Designing a nanobody against HxlR

The target was the HTH-type transcriptional activator HxlR from Clostridium: MSETNQKLYNCPIDFTIELISGKWSMWVLWTLQDATLRFGQIRDKIPGITEKMLIQQLKKFESYNIVSRKVYMEVPPKVEYSLTEHGKSLKPIMLSIQQWGNEHLYIQNFPEKKSHSY

The starting nanobody, numbered sequentially along its chain, was: EVQLVESGGGLVQPGGSLRLSCAASGFTSMGTAGIGWVRRAPGKGEELVARLFVFFGFTYYADSVKGRFTISADISKNTAYLQMNSLRVEDTAVYYCARADITPANPNPPVIWGQGTLVTVSS

Structure prediction before any mutation:
């Protein structure tokens, strides 16, 4: 019983973290901000992502109604991905995470460029 | 070989404007680059002036330049810019462009620095 309900979460924070965590998740979501793209276009925008990993990410997001997969019956057939309205609502969260990081931790880790004269 | 070439520095009066450019060669794509502008005033340490993560569009500006400076990039030209408006004498410094091609697979790449361009703000 509990094993079949592993994707049910008691904590909304745990749910959200599971949804957006991982090194590929935010990059895939961002690629689809204000864009409708084919699989290859998404893959080409994220250096180093394998097709297997991109398939996994898109299937995860589809299962949570974050990403919409649309098949167009034209010649040749076309498949496109876009964010649902539910998926678009993540943008303020992503911006807030980035802003906090920039203001509190990121600047401390900026490159060690020093007064090298050239 | 990879290189960053800054241009656009010079002498300008207080209240004036300059646009610095940072043209990259030998790089394959700017689409995931982190771009930074760092300045060093005579006798002072380095200050991060602005940074842009091109993929996300996230920007950072030092408090001393907010509202006056704008960082941007033209991916098709593999070039980053720093638009500097309402310049002040204290903006006088050598400005260095820095770039790192950050990806999820390589989150800590080497930082490549330009040679710097001098900006002098005086009447």
């Amino acid at each position: 019983m509990s094993e079949t309900n592993q994707k049910l979460y008691n904590c909304p924070i745990d749910f959200t973290i599971e949804l957006i965590s991982g090194k590929w998740s935010m990059w895939v979501l961002w690629t689809l901000q204000d864009a409708t793209l084919r699989f290859g276009q998404i893959r080409d925008k994220i250096p180093g992502i394998t097709e297997k990993m991109l398939i996994q990410q898109l299937k995860k997001f589809e299962s949570y109604n974050i990403v919409s997969r649309k098949v167009y019956m034209e010649v040749p057939p076309k498949v496109e991905y876009s964010l649902t309205e539910h998926g678009k609502s993540l943008k303020p969260i992503m911006l807030s995470i980035q802003q906090w990081g920039n203001e509190h931790l990121y600047i401390q880790n900026f490159p060690e460029k020093k007064s090298h004269s050239y | 070989e990879v290189q960053l070439v800054e241009s656009g520095g010079g002498l300008v009066q207080p209240g004036g404007s300059l646009r610095l450019s940072c043209a990259a060669s030998g790089f394959t794509s700017m689409g995931t680059a982190g771009i930074g502008w760092v300045r060093r005033a005579p006798g002072k340490g380095e200050e991060l002036v602005a940074r842009l993560f091109v993929f996300f569009g996230f920007t950072y500006y030092a408090d001393s330049v907010k509202g006056r400076f704008t960082i941007s990039a033209d991916i098709s030209k593999n070039t980053a810019y720093l638009q500097m408006n309402s310049l002040r004498v204290e903006d006088t410094a050598v400005y260095y462009c820095a770039r790192a091609d950050i990806t999820p697979a390589n989150p800590n790449p080497p930082v490549i620095w330009g040679q710097g361009t001098l900006v002098t703000v005086s009447s």

Every structure and outcome here came from computational prediction, with nothing measured in an assay.

Step 1 tried F53Y+P104V, and the computed result was weaker binding. In the starting nanobody, F53 in the CDR2 loop had rested against target Y106, and P104 in CDR3 against target K23, W24 and W27. The variant could not be placed reliably on the target, so its contacts could not show which mutation was responsible. Both were dropped.

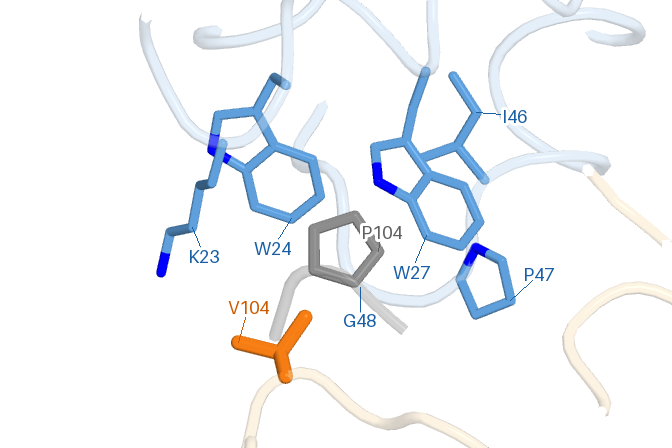
P104V near target K23, W24 and W27, with the variant laid onto the earlier pose, the old side chain gray, the new one orange and target residues blue. The close-ups each come from a single predicted structure, whose polar contacts are dashed; the description keeps to bonds found in a majority of the models.

Step 2 evaluated G31R, which helped predicted binding. The CDR1 glycine had made no consistent contact, whereas arginine reached just far enough to brush target D44, K45 and P47. Elsewhere, binder P104 gained a backbone hydrogen bond to target K23 and binder A105 met target W24, although binder F58 lost target L95. The benefit may have come from better seating of CDR3 as much as from the arginine's own reach. G31R was kept.

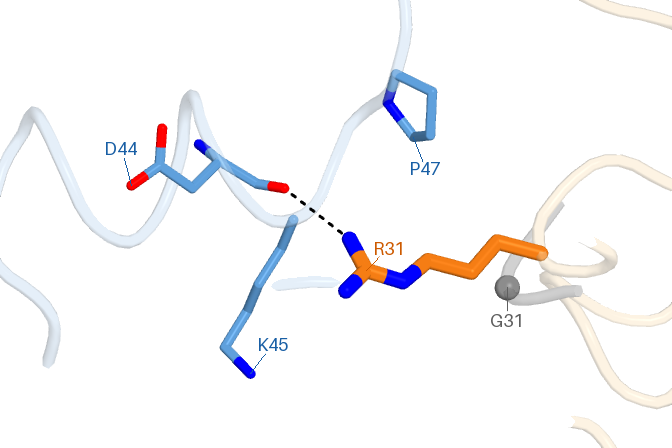
G31R beside target D44, K45 and P47.

Bearing T32S+F58S in step 3, the nanobody was predicted to bind more strongly. S32 in CDR1 preserved the threonine's contacts with target W27 and P47. In CDR2, S58 gave up the phenylalanine's contact with target W30 but stayed against target Q98 and hydrogen-bonded to it, as did the backbone of binder F56. Pairing with that glutamine's polar amide plausibly helped, though neither mutation was tested alone. Both were carried forward.

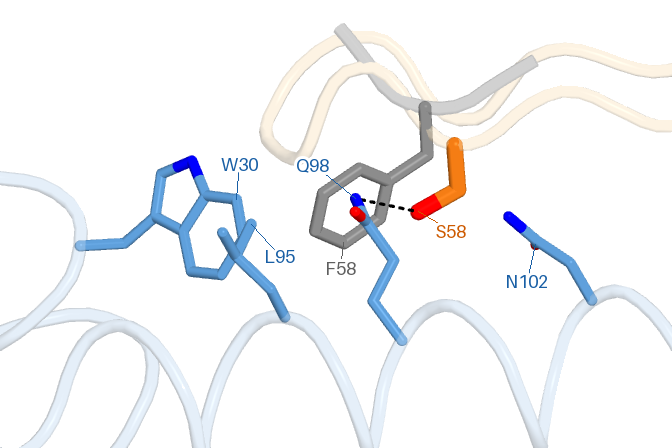
F58S with target W30, L95, Q98 and N102.

Applied to the best design so far in step 4, R51M disfavored modelled binding. The CDR2 arginine had lain against target L105, Q108 and F110, and methionine retained only F110. New contacts from binder L48 and Y60 to target Y106 apparently did not compensate. Arginine's length and polar tip may better suit this mixed polar and hydrophobic patch, and R51 stayed.

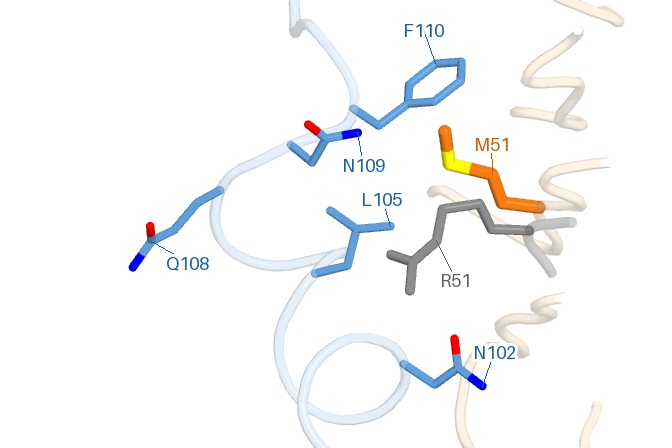
R51M among target residues including L105, Q108 and F110.

Taken on its own in step 5, P104Q appeared to disfavor binding strongly in the prediction. Proline had nestled against target K23, W24 and W27, with a backbone hydrogen bond to K23. Glutamine kept only W24, and neighboring binder A105 lost target W24 and G48. The compact, nonpolar proline ring probably both fitted the tryptophans and held CDR3 in shape, which a flexible polar chain would do poorly. The mutation was rejected.

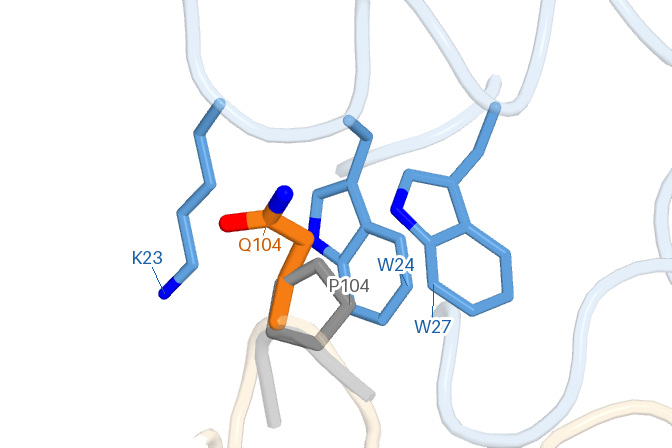
P104Q with target K23, W24 and W27.

Versus the best design so far, T59L in step 6 was predicted to bind about equally well. Both side chains at this CDR2 position only grazed target N102. The hydrogen bond from binder P104 to target K23 disappeared, as did the contact between binder A105 and target G48, suggesting that neither was essential. T59 was retained.

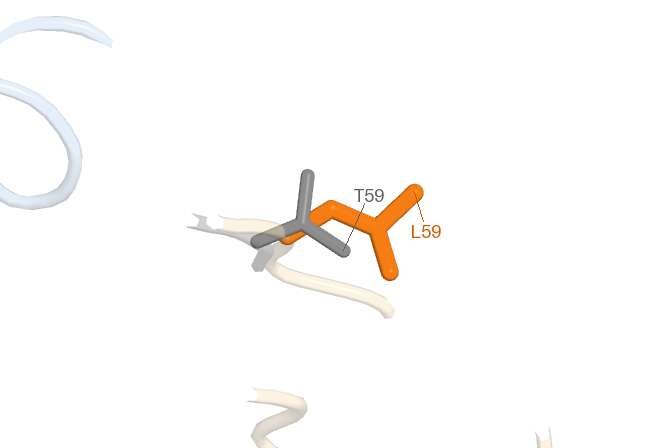
T59L, with no target residue close enough to be drawn.

For R31N+S32R in step 7, the computation gave far weaker binding. Binder R31 had leaned on target K45 and P47, despite sharing the lysine's positive charge, and binder S32 on target W27 and P47. No dependable arrangement emerged for the variant. Arginine may have been too bulky for a site that accepted serine and threonine, but the loss of R31 could also have mattered. Neither mutation was kept.

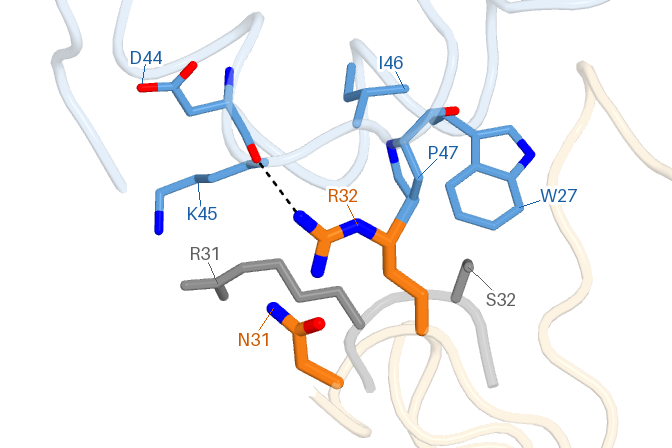
R31N+S32R near target W27, K45 and P47.

Step 8 evaluated S58N+P104M, which badly hurt predicted binding. The mutations replaced the serine bonded to target Q98 and the proline seated against target K23, W24 and W27. The variant's position on the target was uncertain. Step 5 made the missing proline a likely cause, without clearing the asparagine, and the pair was discarded.

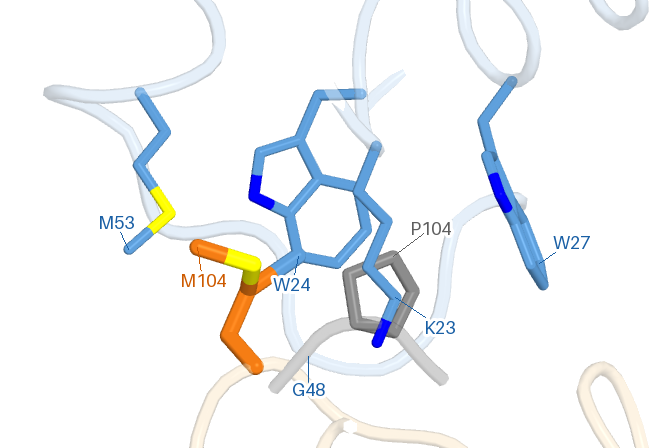
P104M with target K23, W24, W27, G48 and M53.

With T59H+P104W in step 9, the nanobody was expected to bind much less strongly. Binder T59 had only skimmed target N102, while P104 had sat closely against target W24 and W27. There was no trustworthy complex from which to read new contacts. If the tryptophan was responsible, a large hydrophobic ring was no substitute for proline's shape. Both mutations were dropped.

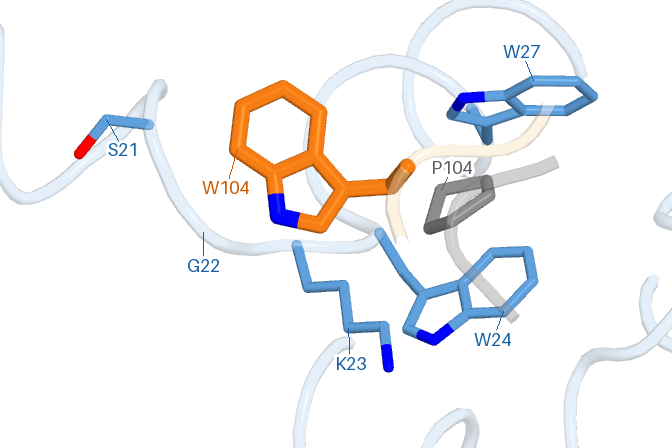
P104W, with the variant overlaid on the earlier pose, near target K23, W24 and W27.

Added to the best design so far in step 10, I35Y+P110E was roughly neutral for modelled binding. Tyrosine in CDR1 made only glancing contact with target F110, as isoleucine had, and binder position 110 in CDR3 had no steady partner before or after. Binder Y60 gained target Y106, while binder R31 lost target P47 and binder P104 lost its hydrogen bond. Both mutated sites seemed peripheral, and the pair was not adopted.

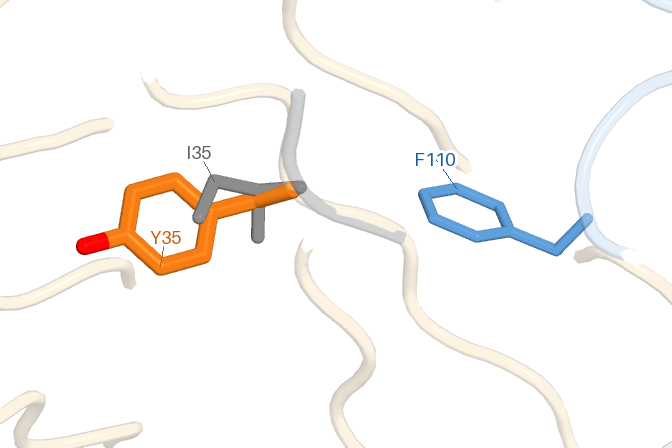
I35Y beside target F110.

By itself, A100S in step 11 appeared to leave predicted binding about the same. The CDR3 alanine's faint contact with target F110 vanished with serine, and binder S58 no longer pressed against target Q98. These small losses apparently cost little, and A100 stayed.

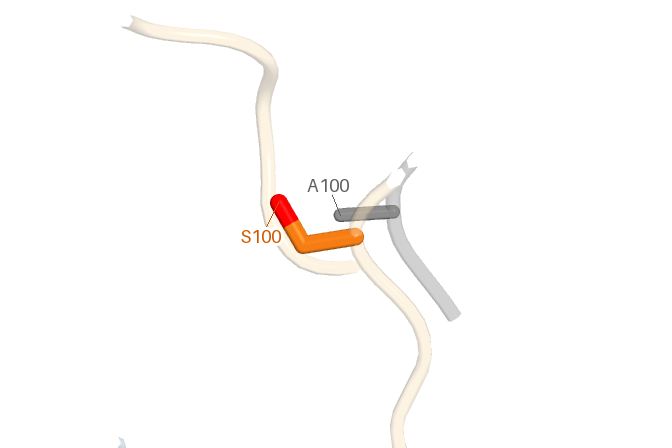
A100S, with no target residue near enough to show.

Compared with the best design so far, F55Y+A98F in step 12 was computed to bind worse. In CDR2, Y55 kept target W27 and W30 and added hydrogen bonds to W30 and T31, but lost target I46. In CDR3, A98 had sat against target F110, whereas the larger phenylalanine only brushed target I107. The nanobody shifted, gaining some contacts but pulling its R31 and S32 off target P47 and its R51 off target F110. That disruption may have outweighed the new bonds, and either mutation could have caused it. Neither was kept.

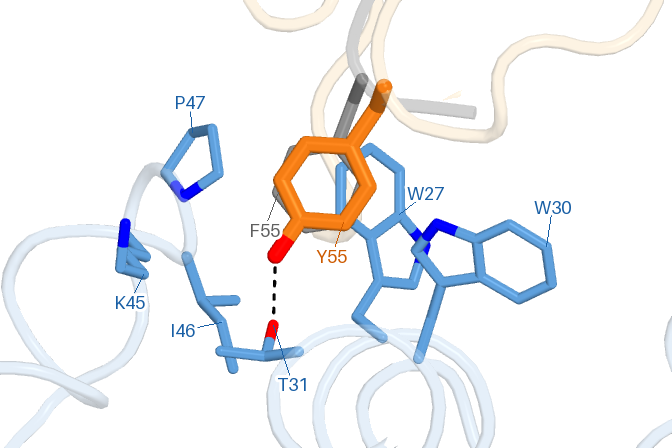
F55Y with target W27, W30, T31 and I46.

Step 13 introduced G34F+S58L, and the computed result was tighter binding. Position 34 in CDR1 only grazed target F110 with either residue. L58 gave up the serine's hydrogen bond but lay against both target Q98 and N102. Nearby, binder F53 met target W27, binder F55 gained a backbone hydrogen bond to target W30, and binder F56 exchanged its bond to target Q98 for close packing. Leucine may have fitted this helical surface better, though its effect was not separated from that of G34F. Both were carried forward.

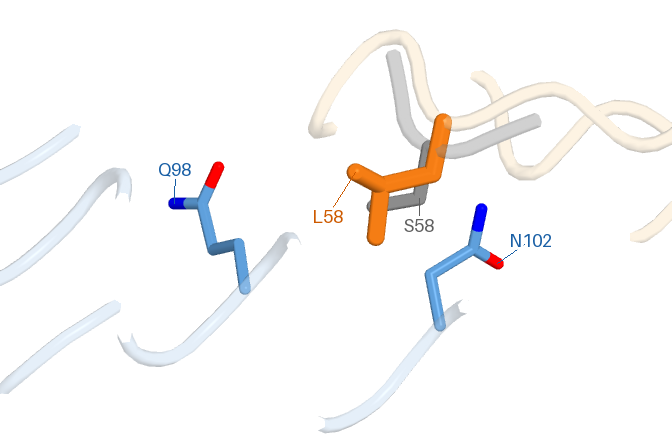
S58L beside target Q98 and N102.

Step 14 evaluated T59N+R99G, which hurt predicted binding. Binder position 59 kept its backbone hydrogen bond to target N102, glycine lost the CDR3 arginine's slight contact with target F110, and binder S29 gained target P47. These contacts did not explain the decline. Glycine might have loosened CDR3, but that was not tested separately, and the pair was dropped.

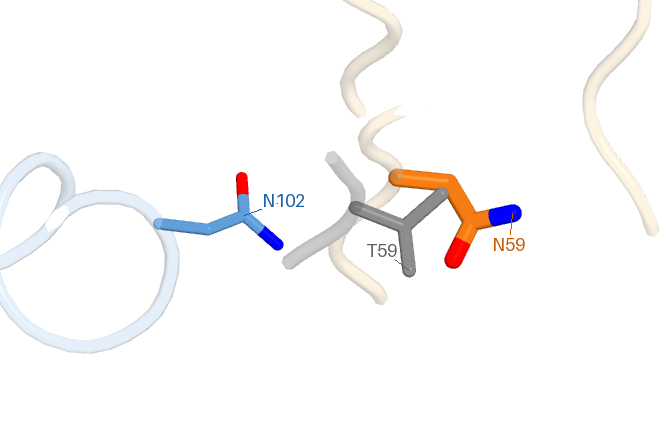
T59N beside target N102.

Carrying L58N+P104Q in step 15, the nanobody was predicted to bind far more weakly. The mutations removed the leucine lying along target Q98 and N102 and the proline against target K23, W24 and W27, and no reliable placement was found. P104Q alone had been very damaging in step 5, so it could have accounted for the result, leaving the effect of L58N unknown. Both were rejected.

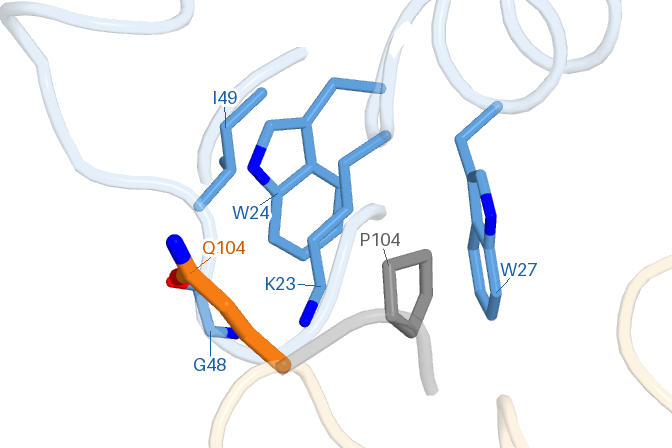
P104Q near target K23, W24, W27, G48 and I49.

The best design overall carried G31R+T32S+G34F+F58L relative to the start. Its predicted binding was far better, and its interface was modelled with moderate confidence.

Its sequence was: EVQLVESGGGLVQPGGSLRLSCAASGFTSMRSAFIGWVRRAPGKGEELVARLFVFFGLTYYADSVKGRFTISADISKNTAYLQMNSLRVEDTAVYYCARADITPANPNPPVIWGQGTLVTVSS

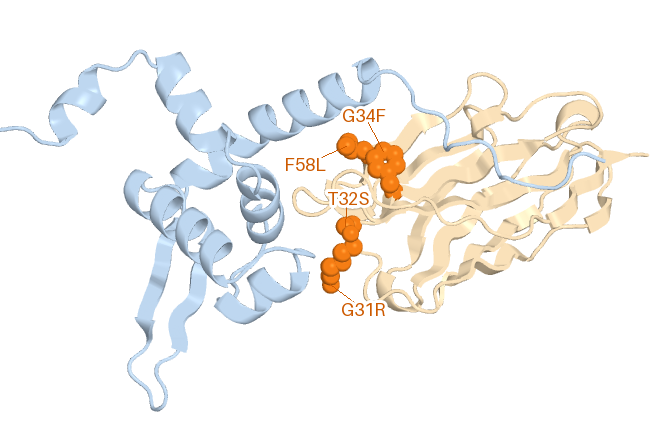
The whole final complex, with the target pale blue, the binder pale orange and the side chains that differ from the start as orange spheres.

The predictions favored a binder that covered the target's tryptophans with nonpolar rings: P104 against target W24 and W27, F53 against W27, and F55 and F56 against W27 and W30. Around that core, they favored a long arginine at binder position 31 and a small residue at 32 beside target P47, and leucine at 58 along target Q98 and N102, although the evidence for 32 and 58 came from paired mutations. Binder R51, A98 and V111 met target F110, while framework residues E46, Y96 and W113 met target E112 or K113.

The clearest thing to avoid was replacing binder P104, since every variant without it had weaker predicted binding. Methionine at 51 was also disfavored, as, less certainly, were bulk at 32 or 98, tyrosine at 55 and glycine at 99. The substitutions tried at binder positions 35, 100 and 110 made little difference. Overall, the predictions seemed to favor a close fit and well-held loops over any single hydrogen bond.